# Editing a nanobody against a polar face of collagen XXI

A surface rich in charged groups is already well served by water, so a binder must replace the hydrogen bonds it displaces. This site, on a domain of the collagen XXI alpha-1 chain (UniProt Q96P44), poses that problem with acidic and basic side chains scattered among small hydrophobic patches. All structures and binding effects described here are computed rather than measured.

Target sequence: GFDILLGLDVNKKVKKRIQLSPKKIKGYEVTSKVDLSELTSNVFPEGLPPSYVFVSTQRFKVKKIWDLWRILTIDGRPQIAVTLNGVDKILLFTTTSVINGSQVVTFANPQVKTLFDEGWHQIRLLVTEQDVTLYIDDQQIENKPLHPVLGILINGQTQIGKYSGKEETVQFDVQKLRIYCDP

Starting nanobody: EVQLVESGGGVVQPGGSLRLSCAASGFTFSDYALYWYRQAAGIERELIATIYSGGSTNYVDSVKGRFTISRDNSENTMYLQMNSLRAEDTGLYYCARVEYDYVWGSYEYFDYWGQGTLVTVSS

A model of the two together, with the target as the first chain:
């Protein structure tokens, strides 16, 4: 799998660590002064397959709309994004589409609101060619269909922890941010 | 009100250099990526370079190695240093701020453009 935290050099860019226990791997405390961005060609040199699993473990206090993970085109438009909407307490998944270039899937099930309780939560998105399934803390929440996808362009940036539409870094804590491409 | 004002265009011989400036106002400059586009006669505007708020950059292949984008957040100004200019570089050069927001289950895009500055490369 791909470790997005490693790909964006989070271990070098984020000084503060969060220790979970004496024997357990710590997380990273991301501050607004850190820029967690990298050229997509350096992180995903062969792009992404149409099927993959996204897994993240984070906590945050942010009440605005922000992108936990996004892959932008060179002209700044989202191709892939996992967006946490703190206003409505919902999760959005953006991916490519043969129809109009992109598509957005909204996960508004009431169980999604638990992500916004300021505690640690695992998000898992199982993305296939036909649908995407959201799991929160190992519970399946919702499955939604996808239109056929395109490949991604790798000439822009991959970023984590940014307010939607902006380059400002969100203050949040993260333990895990990975992509698994093999079924 | 977002304003972007380009300057520094002119007439130059092939192989010459020009430096373009984009003065910005009406927004928090350091919060946004900024873009240079150009438009030759009869052709759509094309993106040529991007600079992110953290200073990292992207270039299209046709300008890579010849053009350098930069920004000065203290002066709210973006620059494009153009070296080894060619006739094909002739056109109107625009700076831009592209923004998106989530509205009604989709992203809406808001492009803010300057008026453009003309670059002519001729002998």
């Amino acid at each position: 799998g791909f470790d997005i935290l490693l790909g964006l050099d989070v271990n070098k860019k984020v000084k503060k660590r969060i220790q979970l226990s004496p024997k357990k791997i710590k997380g990273y405390e991301v501050t607004s002064k850190v820029d967690l961005s990298e050229l997509t060609s350096n992180v995903f040199p062969e792009g992404l397959p149409p099927s993959y699993v996204f897994v993240s473990t984070q906590r945050f206090k942010v009440k605005k709309i922000w992108d936990l993970w996004r892959i932008l085109t060179i002209d700044g438009r989202p191709q892939i994004a996992v967006t946490l909407n703190g206003v409505d307490k919902i999760l959005l998944f953006t991916t490519t589409s043969v129809i109009n270039g992109s598509q957005v899937v909204t996960f508004a099930n009431p169980q999604v609101k638990t992500l916004f309780d300021e505690g640690w939560h695992q998000i898992r998105l199982l993305v296939t060619e036909q649908d995407v399934t959201l799991y929160i803390d190992d519970q399946q929440i919702e499955n939604k269909p996808l239109h056929p996808v395109l490949g991604i362009l790798i000439n822009g940036q991959t970023q984590i922890g940014k307010y939607s539409g902006k380059e400002e870094t969100v203050q949040f804590d993260v333990q895990k941010l990975r992509i698994y491409c093999d079924p | 009100e977002v304003q972007l004002v380009e300057s520094g265009g002119g007439v130059v011989q092939p192989g010459g250099s020009l430096r373009l400036s984009c003065a910005a106002s009406g927004f928090t400059f350091s919060d946004y990526a900024l873009y240079w586009y150009r438009q030759a006669a009869g052709i759509e505007r094309e993106l040529i370079a991007t600079i992110y708020s953290g200073g990292s950059t992207n270039y299209v292949d046709s300008v890579k190695g010849r053009f350098t984008i930069s920004r000065d957040n203290s002066e709210n100004t973006m620059y494009l240093q153009m070296n080894s200019l060619r006739a094909e570089d002739t056109g109107l050069y625009y700076c831009a701020r592209v923004e998106y927001d989530y509205v009604w289950g989709s992203y809406e895009y808001f492009d803010y453009w300057g008026q453009g500055t003309l670059v002519t490369v001729s002998s």

Numbering is sequential along each chain, not by an antibody scheme, and residues belong to the binder unless assigned to the target. Each variant is compared with its parent, the best design so far.

## A33Q/T50S

Ala33 in CDR1 rests against target Glu167, and Thr50 in CDR2 hydrogen-bonds to the backbone of target Ile74. When A33Q/T50S is introduced, the predicted complex is far weaker, and the parent stays. No reliable pose emerges, but glutamine may be too large for position 33.

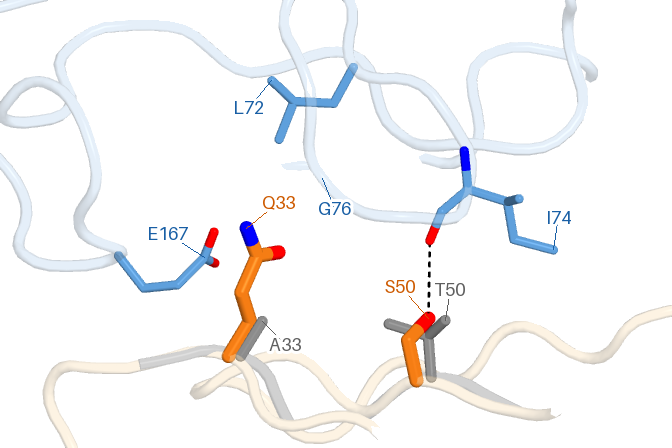
A33Q/T50S near target Ile74 and Glu167, with old side chains gray, new ones orange and target residues blue. Here and below, any dashes link polar atoms that lie close in one sampled model; only those that persist from model to model count as bonds in the text.

## A33Y/S53Y

Ala33 and CDR2's Ser53 both lie against target Glu167. Where both become tyrosine, predicted affinity falls steeply, and the pair is dropped. The binder cannot be placed with confidence; the added rings plausibly crowd the target loop.

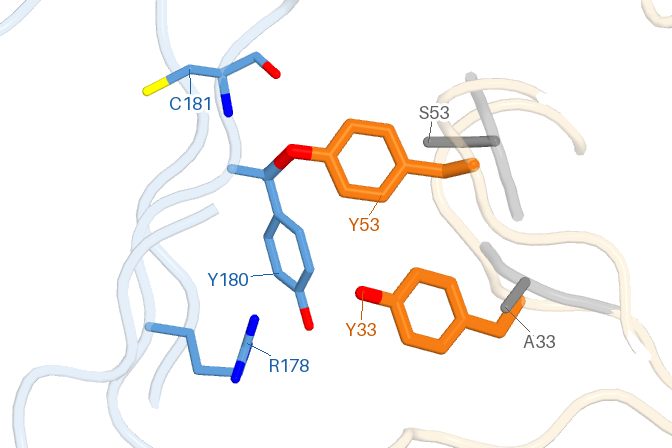
A33Y/S53Y, with the old binder laid onto the new pose and target Arg178, Tyr180 and Cys181 drawn.

## T50S/W104H

Thr50 bonds to the backbone of target Ile74, while Trp104 in CDR3 has no steady partner. The binder with T50S/W104H is a stronger predicted hit and becomes the parent. Ser50 only grazes target Ile74, but Gly54 and Asn58 gain hydrogen bonds to target Asp35 and Gln157, respectively. A smaller residue 50 may let CDR2 settle, although neither edit is isolated.

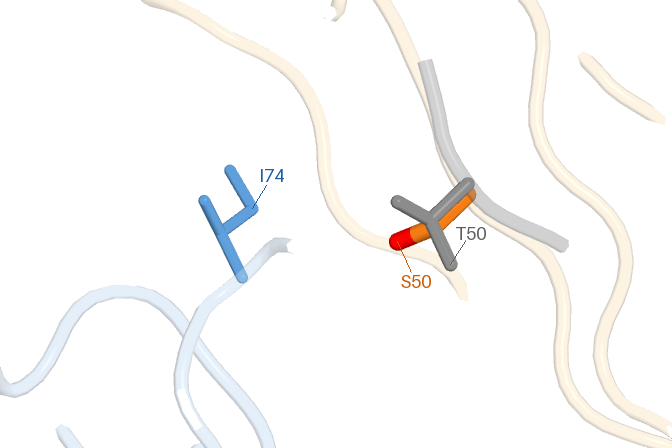
T50S beside target Ile74.

## S53D

Ser53 sits against target Glu167. The computed binding call for S53D is a loss, so serine stays. The new pose is uncertain, but repulsion between neighboring carboxylates is a likely cause.

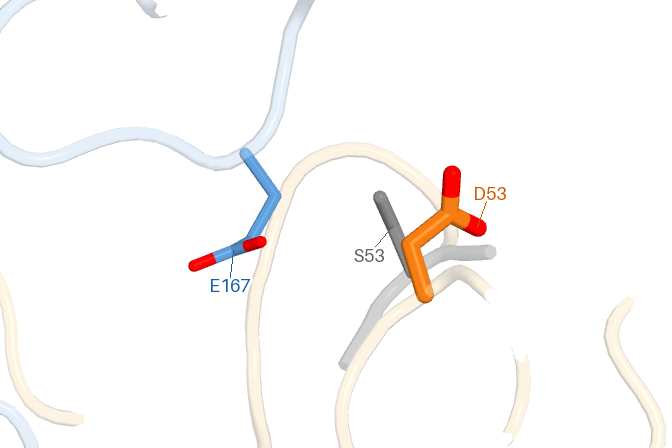
S53D beside target Glu167.

## V98T/H104W

In CDR3, Val98 brushes target Asp75 and His104 holds no lasting contact. When V98T/H104W is introduced, the modelled complex is slightly tighter, and both edits carry forward. Thr98 hydrogen-bonds to the backbone of target Asp75, while Trp104 remains unengaged. The added hydroxyl may help, but its share cannot be separated.

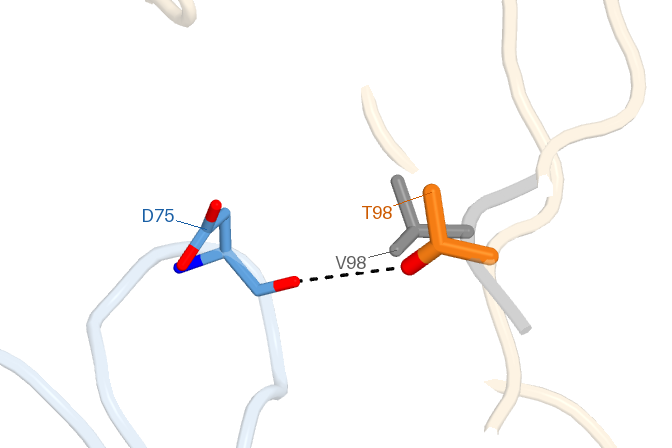
V98T beside target Asp75.

## T98V/D101T/E108K

Thr98 holds that new bond, whereas CDR3's Asp101 and Glu108 have no steady target contact. Where T98V/D101T/E108K is made, predicted affinity climbs, giving a new parent. Val98 gives up the bond and neither Thr101 nor Lys108 engages, so contacts do not explain the gain. A less negative loop may suit a site rich in acidic residues.

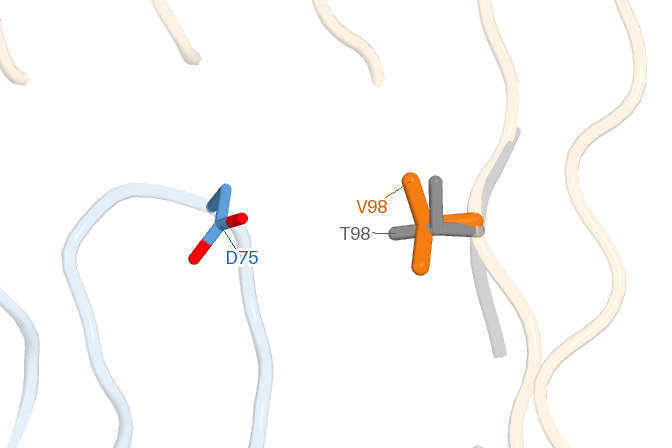
T98V beside target Asp75.

## T101D/Y102F/K108E

Tyr102 lies against target Leu92 and hydrogen-bonds to target Thr106; Thr101 and Lys108 are free. The binder with T101D/Y102F/K108E is a weaker predicted hit and is set aside. Phe102 touches target Leu92 and Val104 without the hydrogen bond, and Asp101 grazes target Ile65. Either the missing hydroxyl or the restored acids could be responsible.

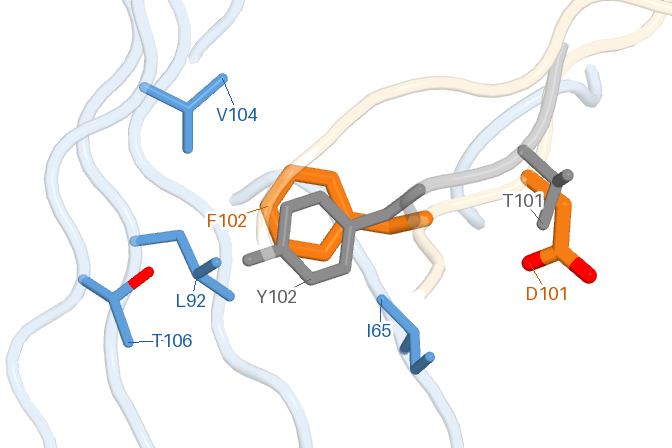
Y102F and T101D with target Ile65, Leu92, Val104 and Thr106.

## T101D/W104E/K108E

Of these positions, only Trp104 reaches the target, lightly touching its Thr106. The predicted call for T101D/W104E/K108E is a loss, and the parent stands. None of the new acids finds a steady partner, and Tyr107 loses its packing against target Thr94 and Val104. Negative charge on CDR3 again seems costly, despite added CDR2 contacts.

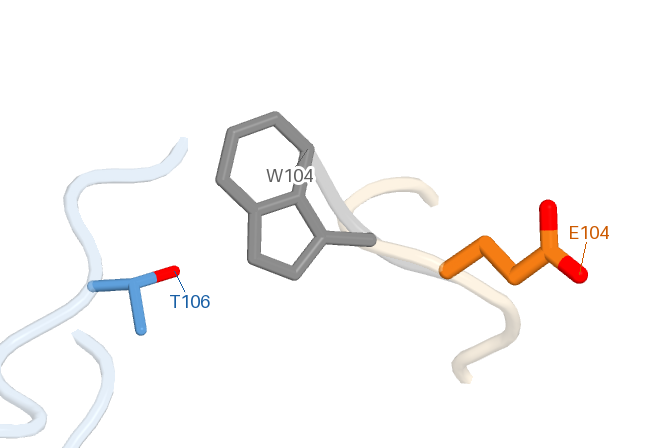
W104E near target Thr106.

## T101D/K108E/Y109T

Tyr109 lies against target Arg77 and Pro78, while Thr101 and Lys108 remain free. When T101D/K108E/Y109T is introduced, the predicted complex is slightly tighter, and all three edits are kept. Thr109 still touches target Arg77. Tyr102 gains hydrogen bonds to target Asp67 and Thr83, and Ser53 to the backbone of target Glu167. Because the same restored acids accompany the two preceding losses, the smaller residue 109 plausibly compensates by letting CDR3 reseat.

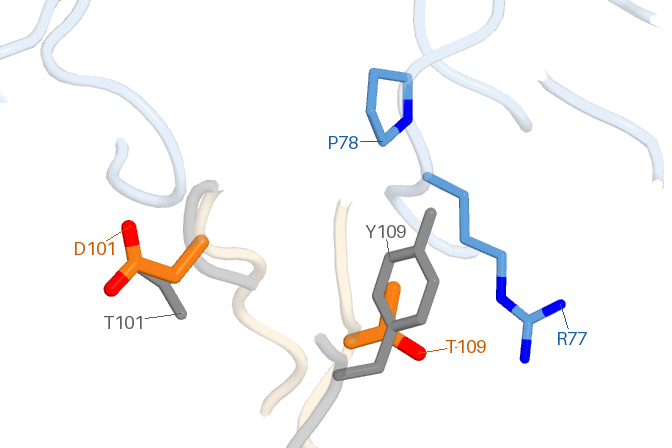
Y109T and T101D with target Arg77 and Pro78.

## D31S

Asp31 in CDR1 pairs backbone to backbone with target Glu167, its charge close to target Glu168. Where D31S is made, predicted affinity is preserved, and the parent is retained. Ser31 keeps the backbone bond and touches target Glu168, suggesting that the like-charge approach costs little.

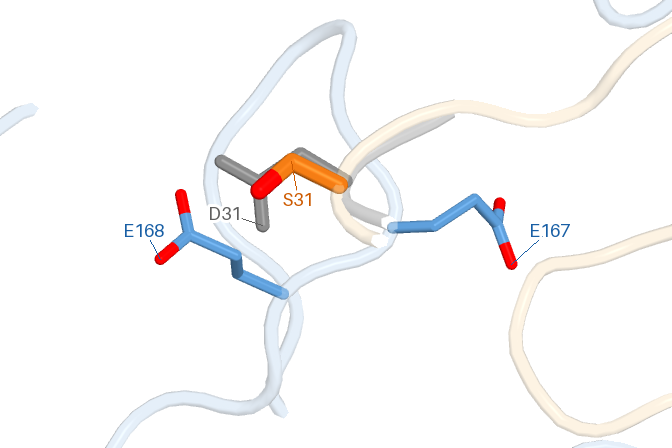
D31S beside target Glu167 and Glu168.

## D31R/T109Y

Asp31 bonds to the backbone of target Glu167, and Thr109 contacts target Arg77. The binder with D31R/T109Y is a far weaker predicted hit and is discarded. No dependable pose results. Arginine's bulk may outweigh any attraction to the target's glutamates, or the returning tyrosine may be at fault.

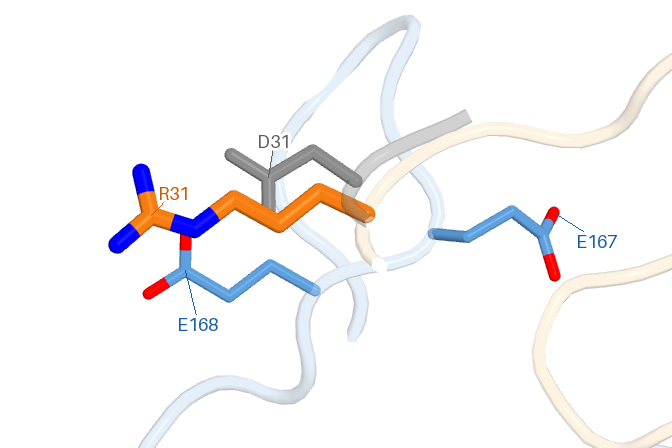
D31R with target Glu167 and Glu168.

## A33S/N58Y/S106T

Ala33 touches target Glu167, and Ser106 grazes target Val104. Asn58 rests on target Ile74 and hydrogen-bonds to target Gln157 and the backbone of target Asn155. The computed call for A33S/N58Y/S106T is a large loss, so none is kept. The pose is unresolved, but replacing the well-connected amide at 58 is the likeliest cause.

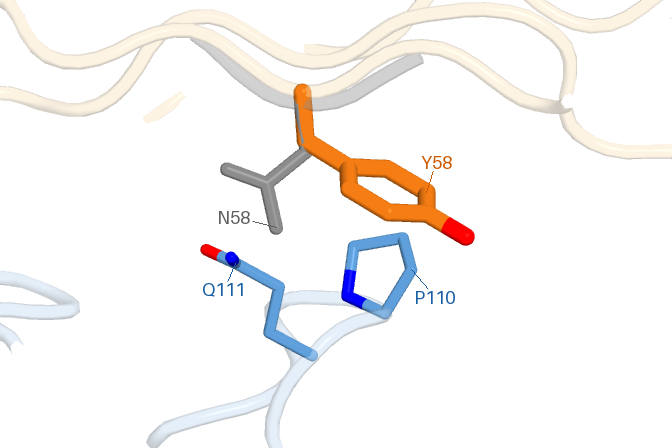
N58Y, with the old binder laid onto the new pose and target Pro110 and Gln111 drawn.

## N58T/T109Y

Asn58 spans target Ile74, Asn155 and Gln157, and Thr109 meets target Arg77. When N58T/T109Y is introduced, the predicted complex is far weaker, and the parent stays. Thr58 still touches target Ile74 but makes none of the amide's hydrogen bonds, probably for lack of reach. Tyr109 keeps contact with target Arg77, yet may share the blame.

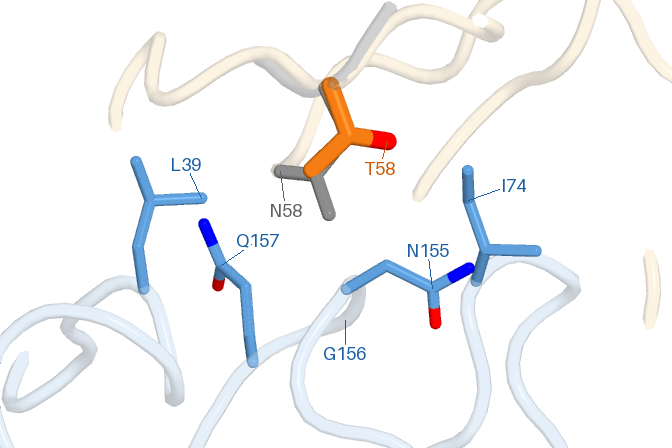
N58T among target Ile74, Asn155, Gly156 and Gln157.

## S50A/S56H

Ser50 and Ser56 make only glancing contact with target Ile74 and Gln157, respectively. Where S50A/S56H is made, predicted affinity climbs, and this variant becomes the parent. Ala50 remains marginal, whereas His56 lies against target Glu38 and Leu39. Tyr35 and Tyr52 gain hydrogen bonds to the target backbone at Gly76 and Ile74, while Asn58 releases target Gln157. The ring's greater reach is a plausible reason, though the edits are not separated.

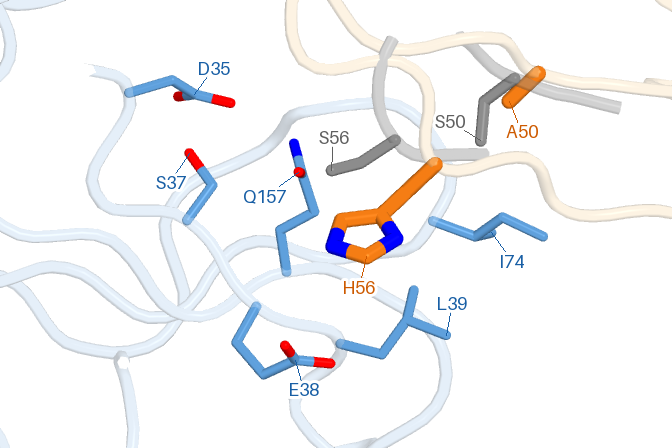
S50A/S56H with target Glu38, Leu39, Ile74 and Gln157.

## G54S/V98K/S106T

Gly54 skims target Asp35 and Glu167, Val98 target Asp75 and Gly165, and Ser106 target Val104. The predicted call for G54S/V98K/S106T is essentially no change, and the parent stands. Ser54 hydrogen-bonds to target Asp35 and Gln157, and Thr106 stays peripheral. Lys98 forms a salt bridge with target Asp75 but approaches target Arg77, so attraction and repulsion may cancel.

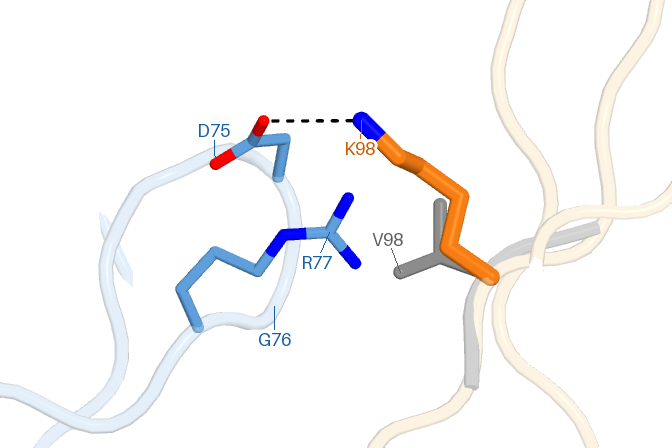
V98K beside target Asp75, Gly76 and Arg77.

## G54S

Gly54 barely reaches target Asp35 and Glu167. When G54S is introduced alone, the modelled complex is about as tight, and glycine stays. Ser54 bonds to target Asp35 through its backbone and to target Gln157 through its hydroxyl, while Ala33 loses contact with target Glu167. The new bonds may only repay the cost of displacing water.

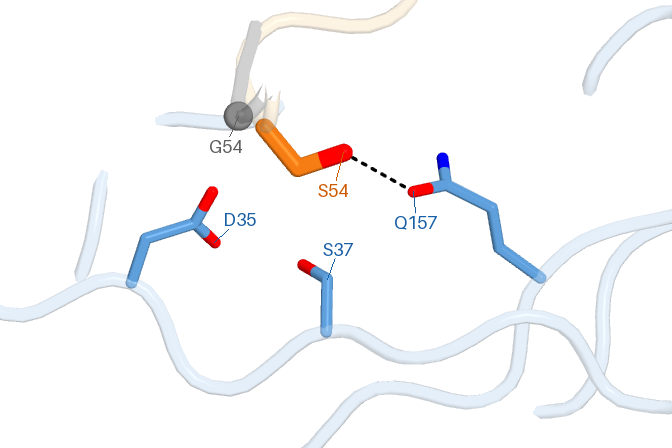
G54S with target Asp35, Ser37 and Gln157.

## A33S

Ala33 rests against target Glu167. Where A33S is made, predicted affinity holds about level, and the edit is not adopted. Ser33 hydrogen-bonds to that glutamate while Asp31 loses its backbone bond to it, apparently an even trade. This tolerance suggests that A33S alone does not explain the earlier loss with N58Y/S106T.

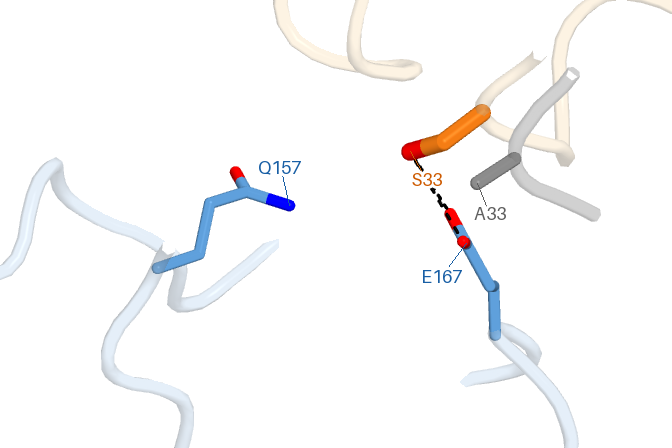
A33S with target Gln157 and Glu167.

## G54T/Y107H

Gly54 makes only light contacts, but Tyr107 lies against target Pro78 and Ser102 and bonds to the proline's backbone. The binder with G54T/Y107H is a far weaker predicted hit and is dropped. Thr54 bonds to target Asp35, and His107 touches target Pro78 and Val104 without the backbone bond. Tyr35 and Tyr52 also lose bonds to the target backbone. Histidine may be too short, or branched threonine may displace CDR2.

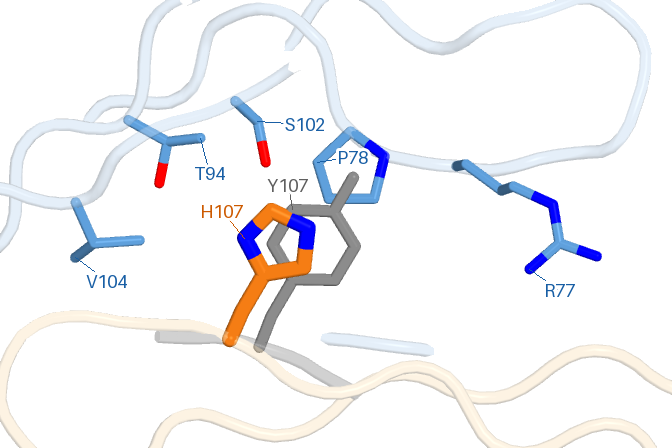
Y107H among target Arg77, Pro78, Ser102 and Val104.

## G54S/D101K

Gly54 again just brushes target Asp35 and Glu167, and Asp101 has no steady partner. The computed call for G54S/D101K is a gain, and both edits are kept. Ser54 bonds to target Asp35 and Gln157 as before, while Lys101 makes no lasting contact. Since G54S alone is neutral, D101K appears decisive, perhaps through longer-range attraction to the site's acids.

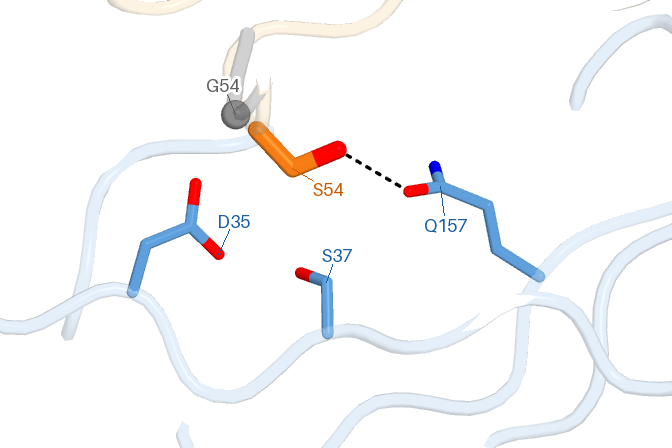
G54S, made alongside D101K, with target Asp35, Ser37 and Gln157.

## What the target asks of a binder

This last variant is the overall best. It carries T50A/G54S/S56H/D101K/Y109T relative to the start and is predicted to bind far better, with a confidently modelled interface.

Final nanobody: EVQLVESGGGVVQPGGSLRLSCAASGFTFSDYALYWYRQAAGIERELIAAIYSSGHTNYVDSVKGRFTISRDNSENTMYLQMNSLRAEDTGLYYCARVEYKYVWGSYETFDYWGQGTLVTVSS

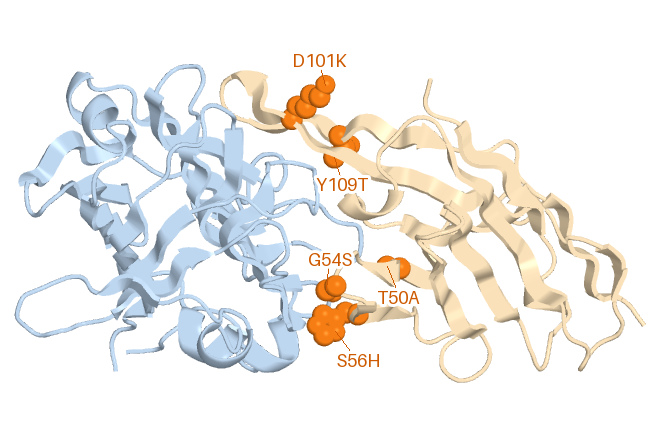
The final complex, with the target pale blue, the binder pale orange and side chains that differ from the start as orange spheres.

The predictions favor tyrosines that combine packing with hydrogen bonding. Tyr100, never edited, bonds to target Asp67, Arg70 and Gly165. Tyr102 covers target Leu92 and Val104 while bonding to target Asp67 and Thr83. Tyr35, Tyr52 and Tyr107 hold the backbone of the target loop from Ile74 to Pro78.

Around them, the predictions favor small, uncharged residues at 33 and 53 beside target Glu167, and asparagine at 58. On the evidence of combined edits, they also favor a small residue at 50, histidine at 56, threonine at 109 and a less acidic CDR3, notably with lysine at 101. Glycine and serine both serve at 54.

They disfavor bulk or an added acid against target Glu167, replacement of Asn58 or Tyr107, and extra negative charge on CDR3. On this polar surface, a new hydrogen bond or salt bridge does not by itself ensure stronger predicted binding.